# Nanobody designs against an L,D-TPase catalytic domain

## Sequences

The target was an L,D-TPase catalytic domain-containing protein from Pseudomonadota, and the binder was a nanobody. Enzymes of the L,D-transpeptidase family crosslink peptidoglycan in bacterial cell walls.

Target sequence: MAEWIVDAADNLGLPFVIVDKTDARVFVFDAGGRILGAAPALLGVARGDHTVPGIGDREYSDMPPEDRTTPAGRFVAALGRNLRGEDVVWVDYDSAVSLHRVITTQPKERRLQRLATPTPLDNRISYGCINVPARFYEKVVSPAFTGTNGIVYVLPETRSVREVFGSYDVEQWVRHQSVVQAP

Starting binder sequence: QVQLVESGGGLVQAGGSLRLSCAASGATLSNYLWTWFRQAPGKEREFVAAVNGLGGATTYLPSVKGRFTISRDNAKNTVYLQMSSLKPEDTAVYYCGGVPAAGRQFSLSDFYWGQGTQVTVSS

Predicted starting complex, target first:
Amino acid sequence: MAEWIVDAADNLGLPFVIVDKTDARVFVFDAGGRILGAAPALLGVARGDHTVPGIGDREYSDMPPEDRTTPAGRFVAALGRNLRGEDVVWVDYDSAVSLHRVITTQPKERRLQRLATPTPLDNRISYGCINVPARFYEKVVSPAFTGTNGIVYVLPETRSVREVFGSYDVEQWVRHQSVVQAP
Amino acid sequence: QVQLVESGGGLVQAGGSLRLSCAASGATLSNYLWTWFRQAPGKEREFVAAVNGLGGATTYLPSVKGRFTISRDNAKNTVYLQMSSLKPEDTAVYYCGGVPAAGRQFSLSDFYWGQGTQVTVSS
Repeated sequence: MAEWIVDAADNLGLPFVIVDKTDARVFVFDAGGRILGAAPALLGVARGDHTVPGIGDREYSDMPPEDRTTPAGRFVAALGRNLRGEDVVWVDYDSAVSLHRVITTQPKERRLQRLATPTPLDNRISYGCINVPARFYEKVVSPAFTGTNGIVYVLPETRSVREVFGSYDVEQWVRHQSVVQAP
Repeated sequence: QVQLVESGGGLVQAGGSLRLSCAASGATLSNYLWTWFRQAPGKEREFVAAVNGLGGATTYLPSVKGRFTISRDNAKNTVYLQMSSLKPEDTAVYYCGGVPAAGRQFSLSDFYWGQGTQVTVSS
């Protein structure tokens, strides 16, 4: 799969990330398709590939659980800062989705524990953002996006890969390629 | 409104050089990912080079790396493609394209595109 992206120049010669929502994993690649790392991830509470128009302008208290998706798609992404001044990788401004270090400010959510389990079934907790282990973010994600844009591919979980991406079957390639290899 | 105007195409002998220019108006270059694509007859459009707005980092199609150089001049609001050691297989219409940097769903239909400039490399 990563070989197809690079061969077709779909990533525009940029580093890229594949987000597997089914298995709740993130895979980071350099521009040439060499894997730089993989980690478990936390995703939006709701299953699905949609986004609600205007969702990024809502307060968190106004977001019902069914609207808290991590939308599927292909995104131009870059390092930036959130409202608290912390660095994040911005994925989709319209839905306010970023890729960032796991948030531990609400201990009752048990986010570190959810990341540590061998199952993806407890990895749905966020408002849509993609949380990864802090060390993975610092050692793999942040360096990959330093001084460059990147492309983030959020794989669908209810729609087909062709429906979301158009011209290729990314889901099939993820299943058959080293991308599914856990660190 | 963003407008891109390409220039510098033409007919050149194999081994020769051309410099393509893409003048942008209505946009600040630093907020965009800037690209060159090319399309040969009967083929799909192919990525050639990019320069990002964040640090000026460049990327290239492997077959042109070392022969082509993308650059930008923010004061002139212009993106360049310096092509050298040209080969007949480089013959194509070259398109300058731009997309707002970061935080956007990516589709090539969302790019601002120029009209294209023909490059023909004779053997």

Residues are numbered sequentially along each chain, not by an antibody scheme. Nothing here was measured in a laboratory: the structures came from a prediction model, and each effect was called from how favorably that model rated the interface.

## The site

In the starting model, the binder faced a mostly nonpolar patch with polar edges. One side was a target loop containing Ala9, Leu12, Gly13 and Leu14. Beside it ran strands carrying Arg74, Phe75, Val76 and Ala78, with Tyr93 nearby. Another loop placed Thr148 and Asn149 at the rim.

On the binder, Leu33 in CDR1 packed on Leu14, and framework residues Phe37 and Phe47 covered Leu12. In CDR2, Asn52 hydrogen-bonded to Thr148, and Thr59 to the backbone of Leu12. CDR3 lay along the strands, with Gly103, Arg104 and Phe106 pairing backbone to backbone with the target. This starting binder was the first running best.

## Asn52 to Asp and Gly55 to Ser

In terms of predicted binding, this pair of CDR2 replacements was a step backward from the running best, which stayed in place. Asn52 had packed on the target's Thr148 and hydrogen-bonded to it, while Gly55 lightly touched Gly147. With Asp52 and Ser55, the model did not settle on a dependable placement, so no new contacts could be read. The result belonged to the pair, and neither residue could be singled out.

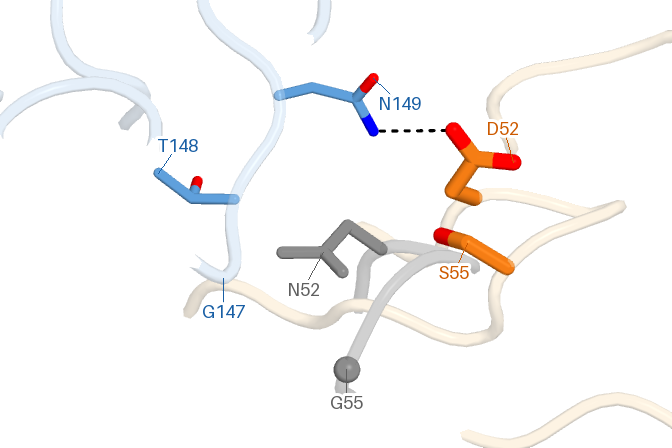
Asn52 to Asp and Gly55 to Ser near target residues Gly147, Thr148 and Asn149; the old side chains are gray, the new ones orange and the target's residues blue. In every panel, a dashed line is a polar contact in that particular model; the description keeps to bonds found in a majority of the models.

## Ala101 to Leu and Ala102 to Val

These two CDR3 replacements left a weaker binder by prediction, and neither was kept. Ala101 had made only slight contact with the target's Asn149, while Ala102 packed on Ala78. The model gave no trustworthy pose for the Leu101 and Val102 design. Both new side chains were larger than alanine, so crowding against the strands was a possible reason, but the two changes were not separated.

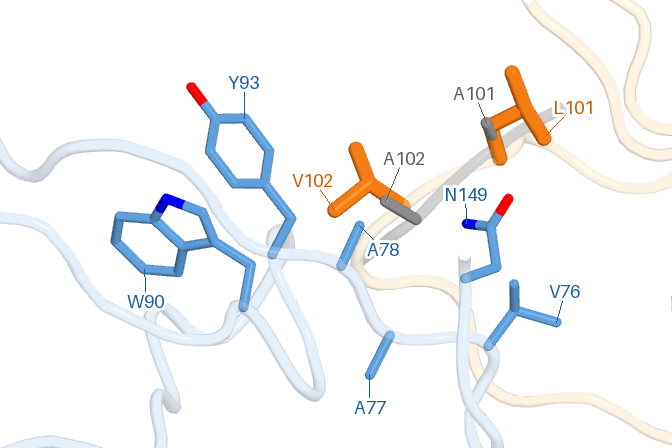
Ala101 to Leu and Ala102 to Val beside target residues Val76, Ala77, Ala78, Trp90, Tyr93 and Asn149.

## Leu33 to Val and Gly55 to Gln

The predicted effect of this pair on target engagement was a reduction relative to the running best, which was retained. Leu33 had packed on the target's Leu14 from CDR1, and Gly55 sat close to Gly147. Val33 was a smaller nonpolar residue, while Gln55 put a long polar side chain where there had been none. Without a reliable pose for the new design, the contacts could not show which change mattered.

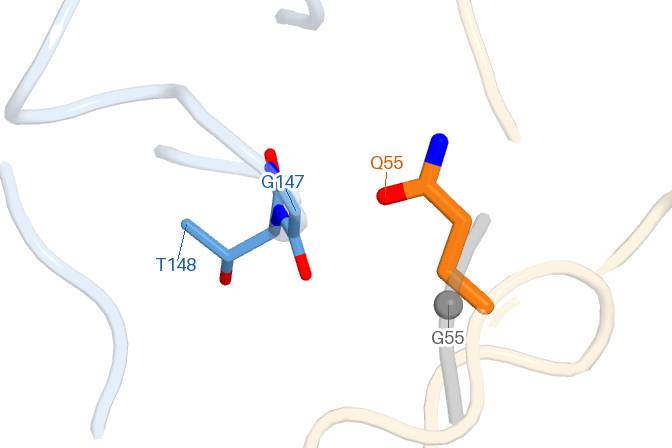
Gly55 to Gln near target residues Gly147 and Thr148, with the variant laid onto the earlier design's pose.

## Thr59 to Ile

This design, with a single CDR2 replacement, was predicted to underperform the running best, so Thr59 was kept. The Thr59 side chain had hydrogen-bonded to the backbone of the target's Leu12 while packing on Gly13. Isoleucine is nonpolar and could not replace that hydrogen bond, which probably contributed to the loss. The new pose itself was too uncertain to interpret.

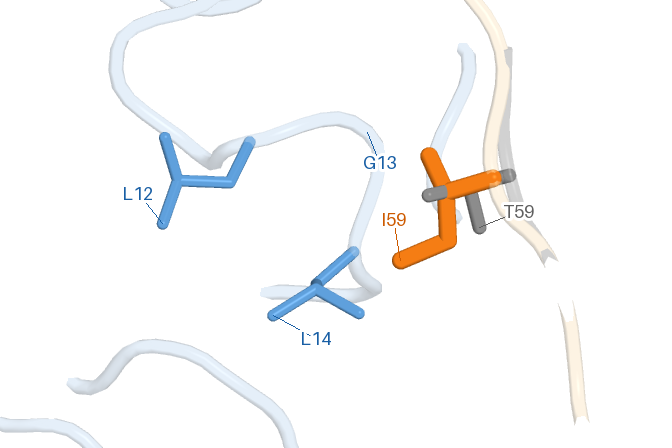
Thr59 to Ile near target residues Leu12, Gly13 and Leu14, with the variant laid onto the earlier design's pose.

## Gln105 to Leu and Phe106 to Asn

For this CDR3 pair, the model predicted a gain in affinity, and the design became the running best. Gln105 had packed on the target's Phe75. Phe106 had covered Leu12, Arg74, Phe75 and Val76 and had paired with Arg74 through its backbone.

The binder then shifted on the target. Leu105 took over the backbone pairing with Arg74 and packed on Arg74 and Val76, while Asn106 kept a hydrogen bond to Arg74 through its own backbone. Elsewhere, the Asn52 hydrogen bond moved from Thr148 to Asn149, and some backbone pairing by Gly103 and Arg104 disappeared. Leucine's nonpolar side chain was a plausible match for Val76, although the gain could be assigned only to the pair.

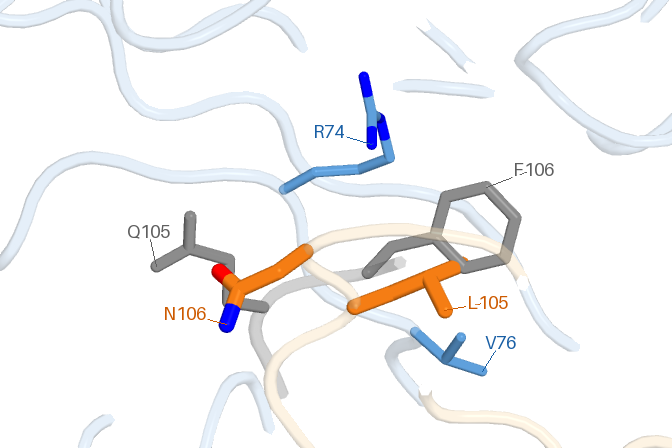
Gln105 to Leu and Phe106 to Asn beside target residues Arg74 and Val76, with the old binder laid onto the new pose.

## Ala101 to Pro

Benchmarked against the running best, the Pro101 variant was ranked lower for predicted binding and was set aside. Ala101 had made light contact with the target's Val76, Ala78 and Asn149. Pro101 kept those touches and added a slight one to Tyr93.

The clearer changes were in CDR2. Asn52 hydrogen-bonded to Thr148 instead of Asn149, and the packing of Ala57 on Thr148 and of Thr59 on Leu14 was lost. Proline restricts the backbone, which may have disturbed how the loops settled together.

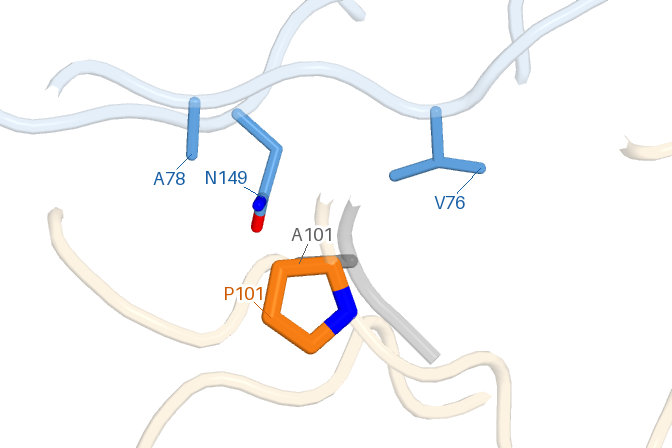
Ala101 to Pro near target residues Val76, Ala78 and Asn149.

## Leu108 to Glu and Ser109 to Tyr

In terms of predicted binding, this pair was a large step backward, and the running best did not change. Leu108, late in CDR3, had only brushed the target's Asp169, and Ser109 had no steady contact. No reliable pose emerged for the new design. Glu108 would have brought a negative charge toward the negatively charged Asp169, so repulsion was a reasonable suspicion. The effect of Tyr109 could not be separated from it.

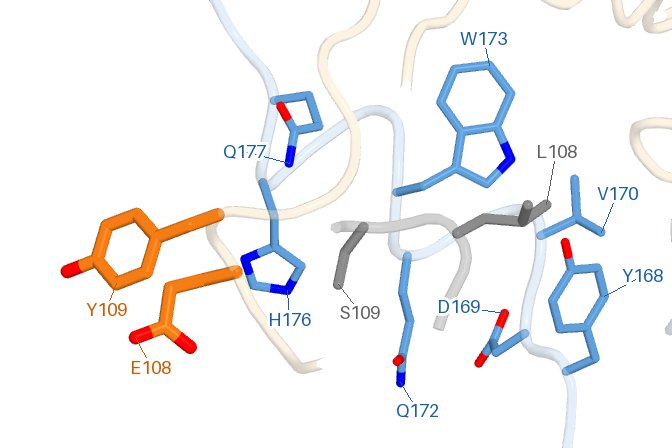
Leu108 to Glu and Ser109 to Tyr near target residues Tyr168, Asp169, Val170, Gln172, Trp173, His176 and Gln177, with the variant laid onto the earlier design's pose.

## Thr59 to Ile and Tyr112 to Arg

Together, these replacements left the binder weaker by prediction, and the running best was kept. Thr59 had hydrogen-bonded to the backbone of the target's Leu12 and packed on Gly13 and Leu14. Ile59 retained the packing but, lacking a polar group, lost the hydrogen bond, a likely part of the decline. Neither Tyr112 nor Arg112 steadily touched the target. Packing of the binder's Phe37 on Leu12 was also lost, and the share due to Arg112 remained unknown.

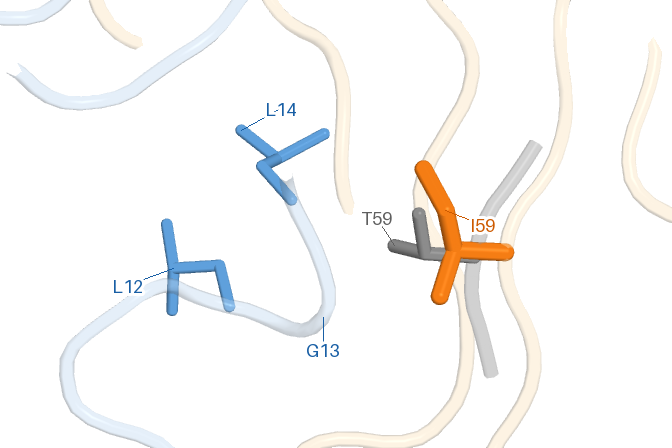
Thr59 to Ile near target residues Leu12, Gly13 and Leu14.

## Ala101 to Leu and Tyr112 to Ser

Predicted target engagement was greatly reduced by this pair relative to the running best, and neither replacement was carried forward. Leu101 touched the target's Val76, Tyr93 and Asn149 only lightly, giving up Ala101's slight contact with Ala78. Residue 112 made no steady contact before or after. These small differences did not account for so large a drop, and the two changes were not tested apart.

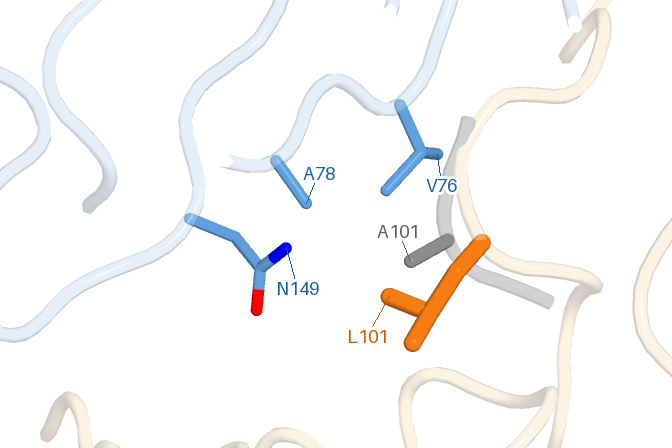
Ala101 to Leu near target residues Val76, Ala78 and Asn149.

## Val99 to Leu

This design, with one replacement at the start of CDR3, was predicted to underperform the running best, so Val99 stayed. Both the old valine and the new leucine packed on the target's Val76. The nonpolar character was unchanged, and the listed contacts did not explain the loss. Leucine's extra bulk may have fitted less well.

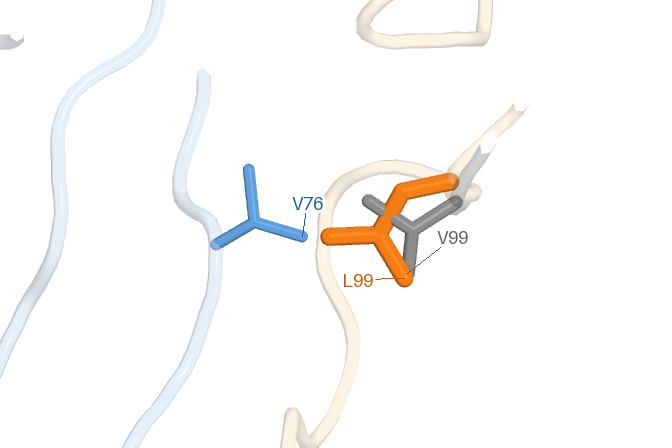
Val99 to Leu beside the target's Val76.

## Pro100 to Arg and Arg104 to Ser

The model predicted an affinity gain for this pair, and both replacements were carried forward. Residue 100 touched the target's Val76 only lightly, as proline or as arginine. Arg104 had hydrogen-bonded to Thr51 and to the backbone of Ala72, and had packed on Phe75. Ser104 gave up those contacts for light touches on Arg74, Phe75 and Asp92.

Nearby, Asn106 now hydrogen-bonded to the backbone of Arg74 through its side chain rather than its own backbone. On contacts alone, the design seemed to lose more than it gained, so the improvement was left unexplained.

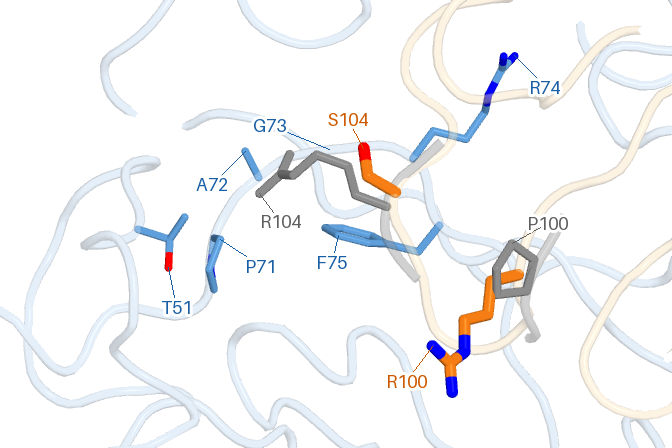
Pro100 to Arg and Arg104 to Ser near target residues Thr51, Pro71, Ala72, Gly73, Arg74 and Phe75.

## Leu105 to Gln and Asn106 to Phe

Benchmarked against the running best, this variant was ranked far lower for predicted binding and was not kept. It restored the starting residues at both positions while retaining Arg100 and Ser104. Gln105 packed on the target's Phe75, losing Leu105's backbone pairing with Arg74 and its packing on Val76. Phe106 took up pairing with Arg74 and packed on Arg74, Phe75, Val76 and Ile151.

The pose shifted, and Ala102 exchanged its packing on Trp90 for packing on Ala78. Phe106's broad nonpolar contact evidently did not compensate in the model, though the two positions were still changed together.

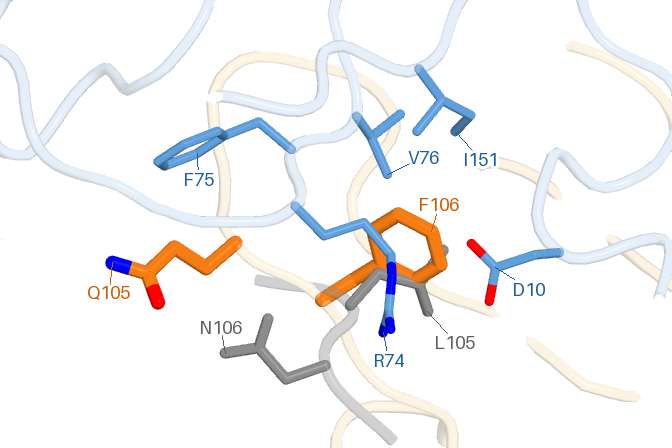
Leu105 to Gln and Asn106 to Phe near target residues Asp10, Arg74, Phe75, Val76 and Ile151, with the old binder laid onto the new pose.

## Arg100 to Pro and Ala102 to Gly

In terms of predicted binding, this pair was a large step backward, and the running best remained. Arg100 had only lightly touched the target's Val76. Ala102 had packed on Trp90, Val91 and Tyr93 and had paired with Tyr93 through its backbone. Gly102 had no side chain with which to keep that packing, a possible reason for the drop. The new pose was not dependable, and the return to Pro100 may also have contributed.

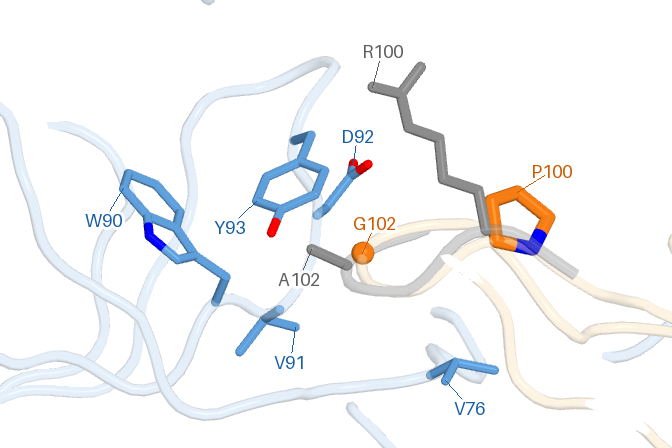
Arg100 to Pro and Ala102 to Gly near target residues Val76, Trp90, Val91, Asp92 and Tyr93.

## Asn52 to Asp

This single replacement left a stronger binder by prediction and became part of the running best. Asn52 had hydrogen-bonded to the target's Asn149. Asp52 hydrogen-bonded to Thr148, to Asn149 and to the backbone of Asn149, while packing on Leu14 and Asn149. A compact, charged side chain appeared well suited to this polar rim.

Leu33 also gained packing on Leu12, and Leu54 on Gly147 and Thr148, while Thr59 lost packing on Gly13 and Leu14. The earlier Asp52 design had carried Ser55 and a different CDR3, so either could explain its different result.

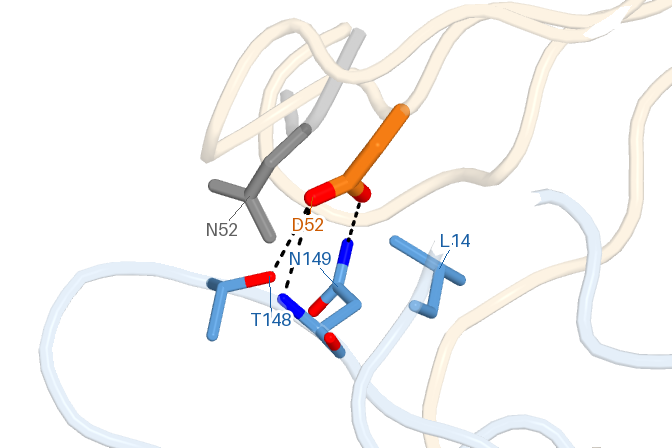
Asn52 to Asp near target residues Leu14, Thr148 and Asn149.

## Ala57 to Thr and Ala102 to Gly

Predicted engagement fell far below that of the running best with this pair, and neither replacement was kept. Thr57 gained a hydrogen bond to the backbone of the target's Gly147 and packed on Thr148. Gly102 kept its backbone pairing with Val76 and Tyr93 but lost Ala102's packing on Trp90, Asp92 and Tyr93.

Asp52 also lost its hydrogen bond to Thr148 and its packing on Leu14. The missing methyl group at position 102 may have mattered, but Thr57 could not be excluded as a cause.

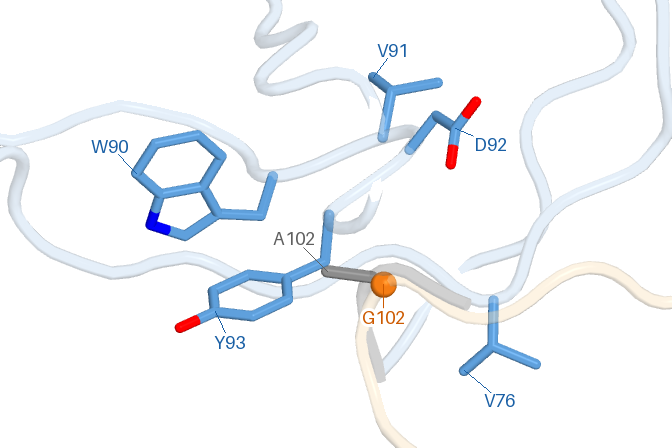
Ala102 to Gly near target residues Val76, Trp90, Val91, Asp92 and Tyr93.

## The overall best design

The overall best was the design with Asp52, Arg100, Ser104, Leu105 and Asn106. It was predicted to bind far better than the starting binder, with moderate confidence in its interface. In its final model, Arg100 formed a salt bridge with the target's Asp94, and Asn106 also paired through its backbone with Ser167.

Final binder sequence: QVQLVESGGGLVQAGGSLRLSCAASGATLSNYLWTWFRQAPGKEREFVAAVDGLGGATTYLPSVKGRFTISRDNAKNTVYLQMSSLKPEDTAVYYCGGVRAAGSLNSLSDFYWGQGTQVTVSS

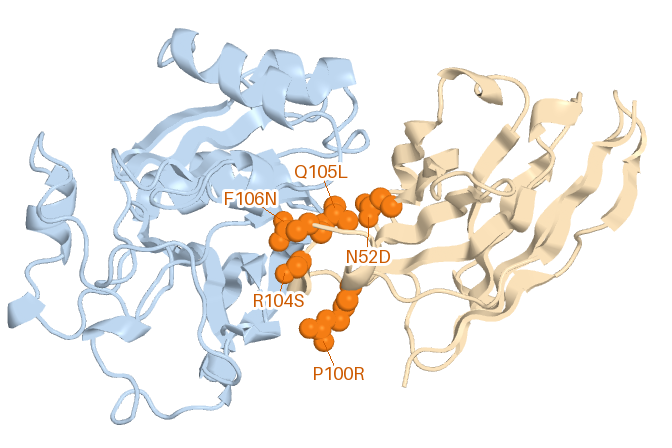
The whole final complex, with the target in pale blue, the binder in pale orange and the side chains that differ from the start as orange spheres.

## What this target wants from a binder

The predictions favored a small polar or acidic contact at the rim and a compact, mostly nonpolar CDR3 along the strands. At position 52, aspartate suited Thr148 and Asn149 when changed alone in the later background, but not alongside Ser55 in the starting one. Position 59 favored threonine, whose side chain reached the backbone of Leu12; isoleucine lost ground both alone and with Arg112.

In CDR3, valine was favored over leucine at position 99. Alanine was favored at position 101, where proline lost alone and leucine lost in two pairs. Ala102 also looked worth keeping, since valine and glycine fared worse there, though always with a partner change.

Leu105 and Asn106 were favored over Gln105 and Phe106 in both directions of exchange, but only as a pair. Arg100 with Ser104 was likewise supported jointly, not residue by residue. The predictions advised against Glu108 with Tyr109 near Asp169. The separate roles of positions 33, 55, 57 and 112 remained open, because each was changed only in company.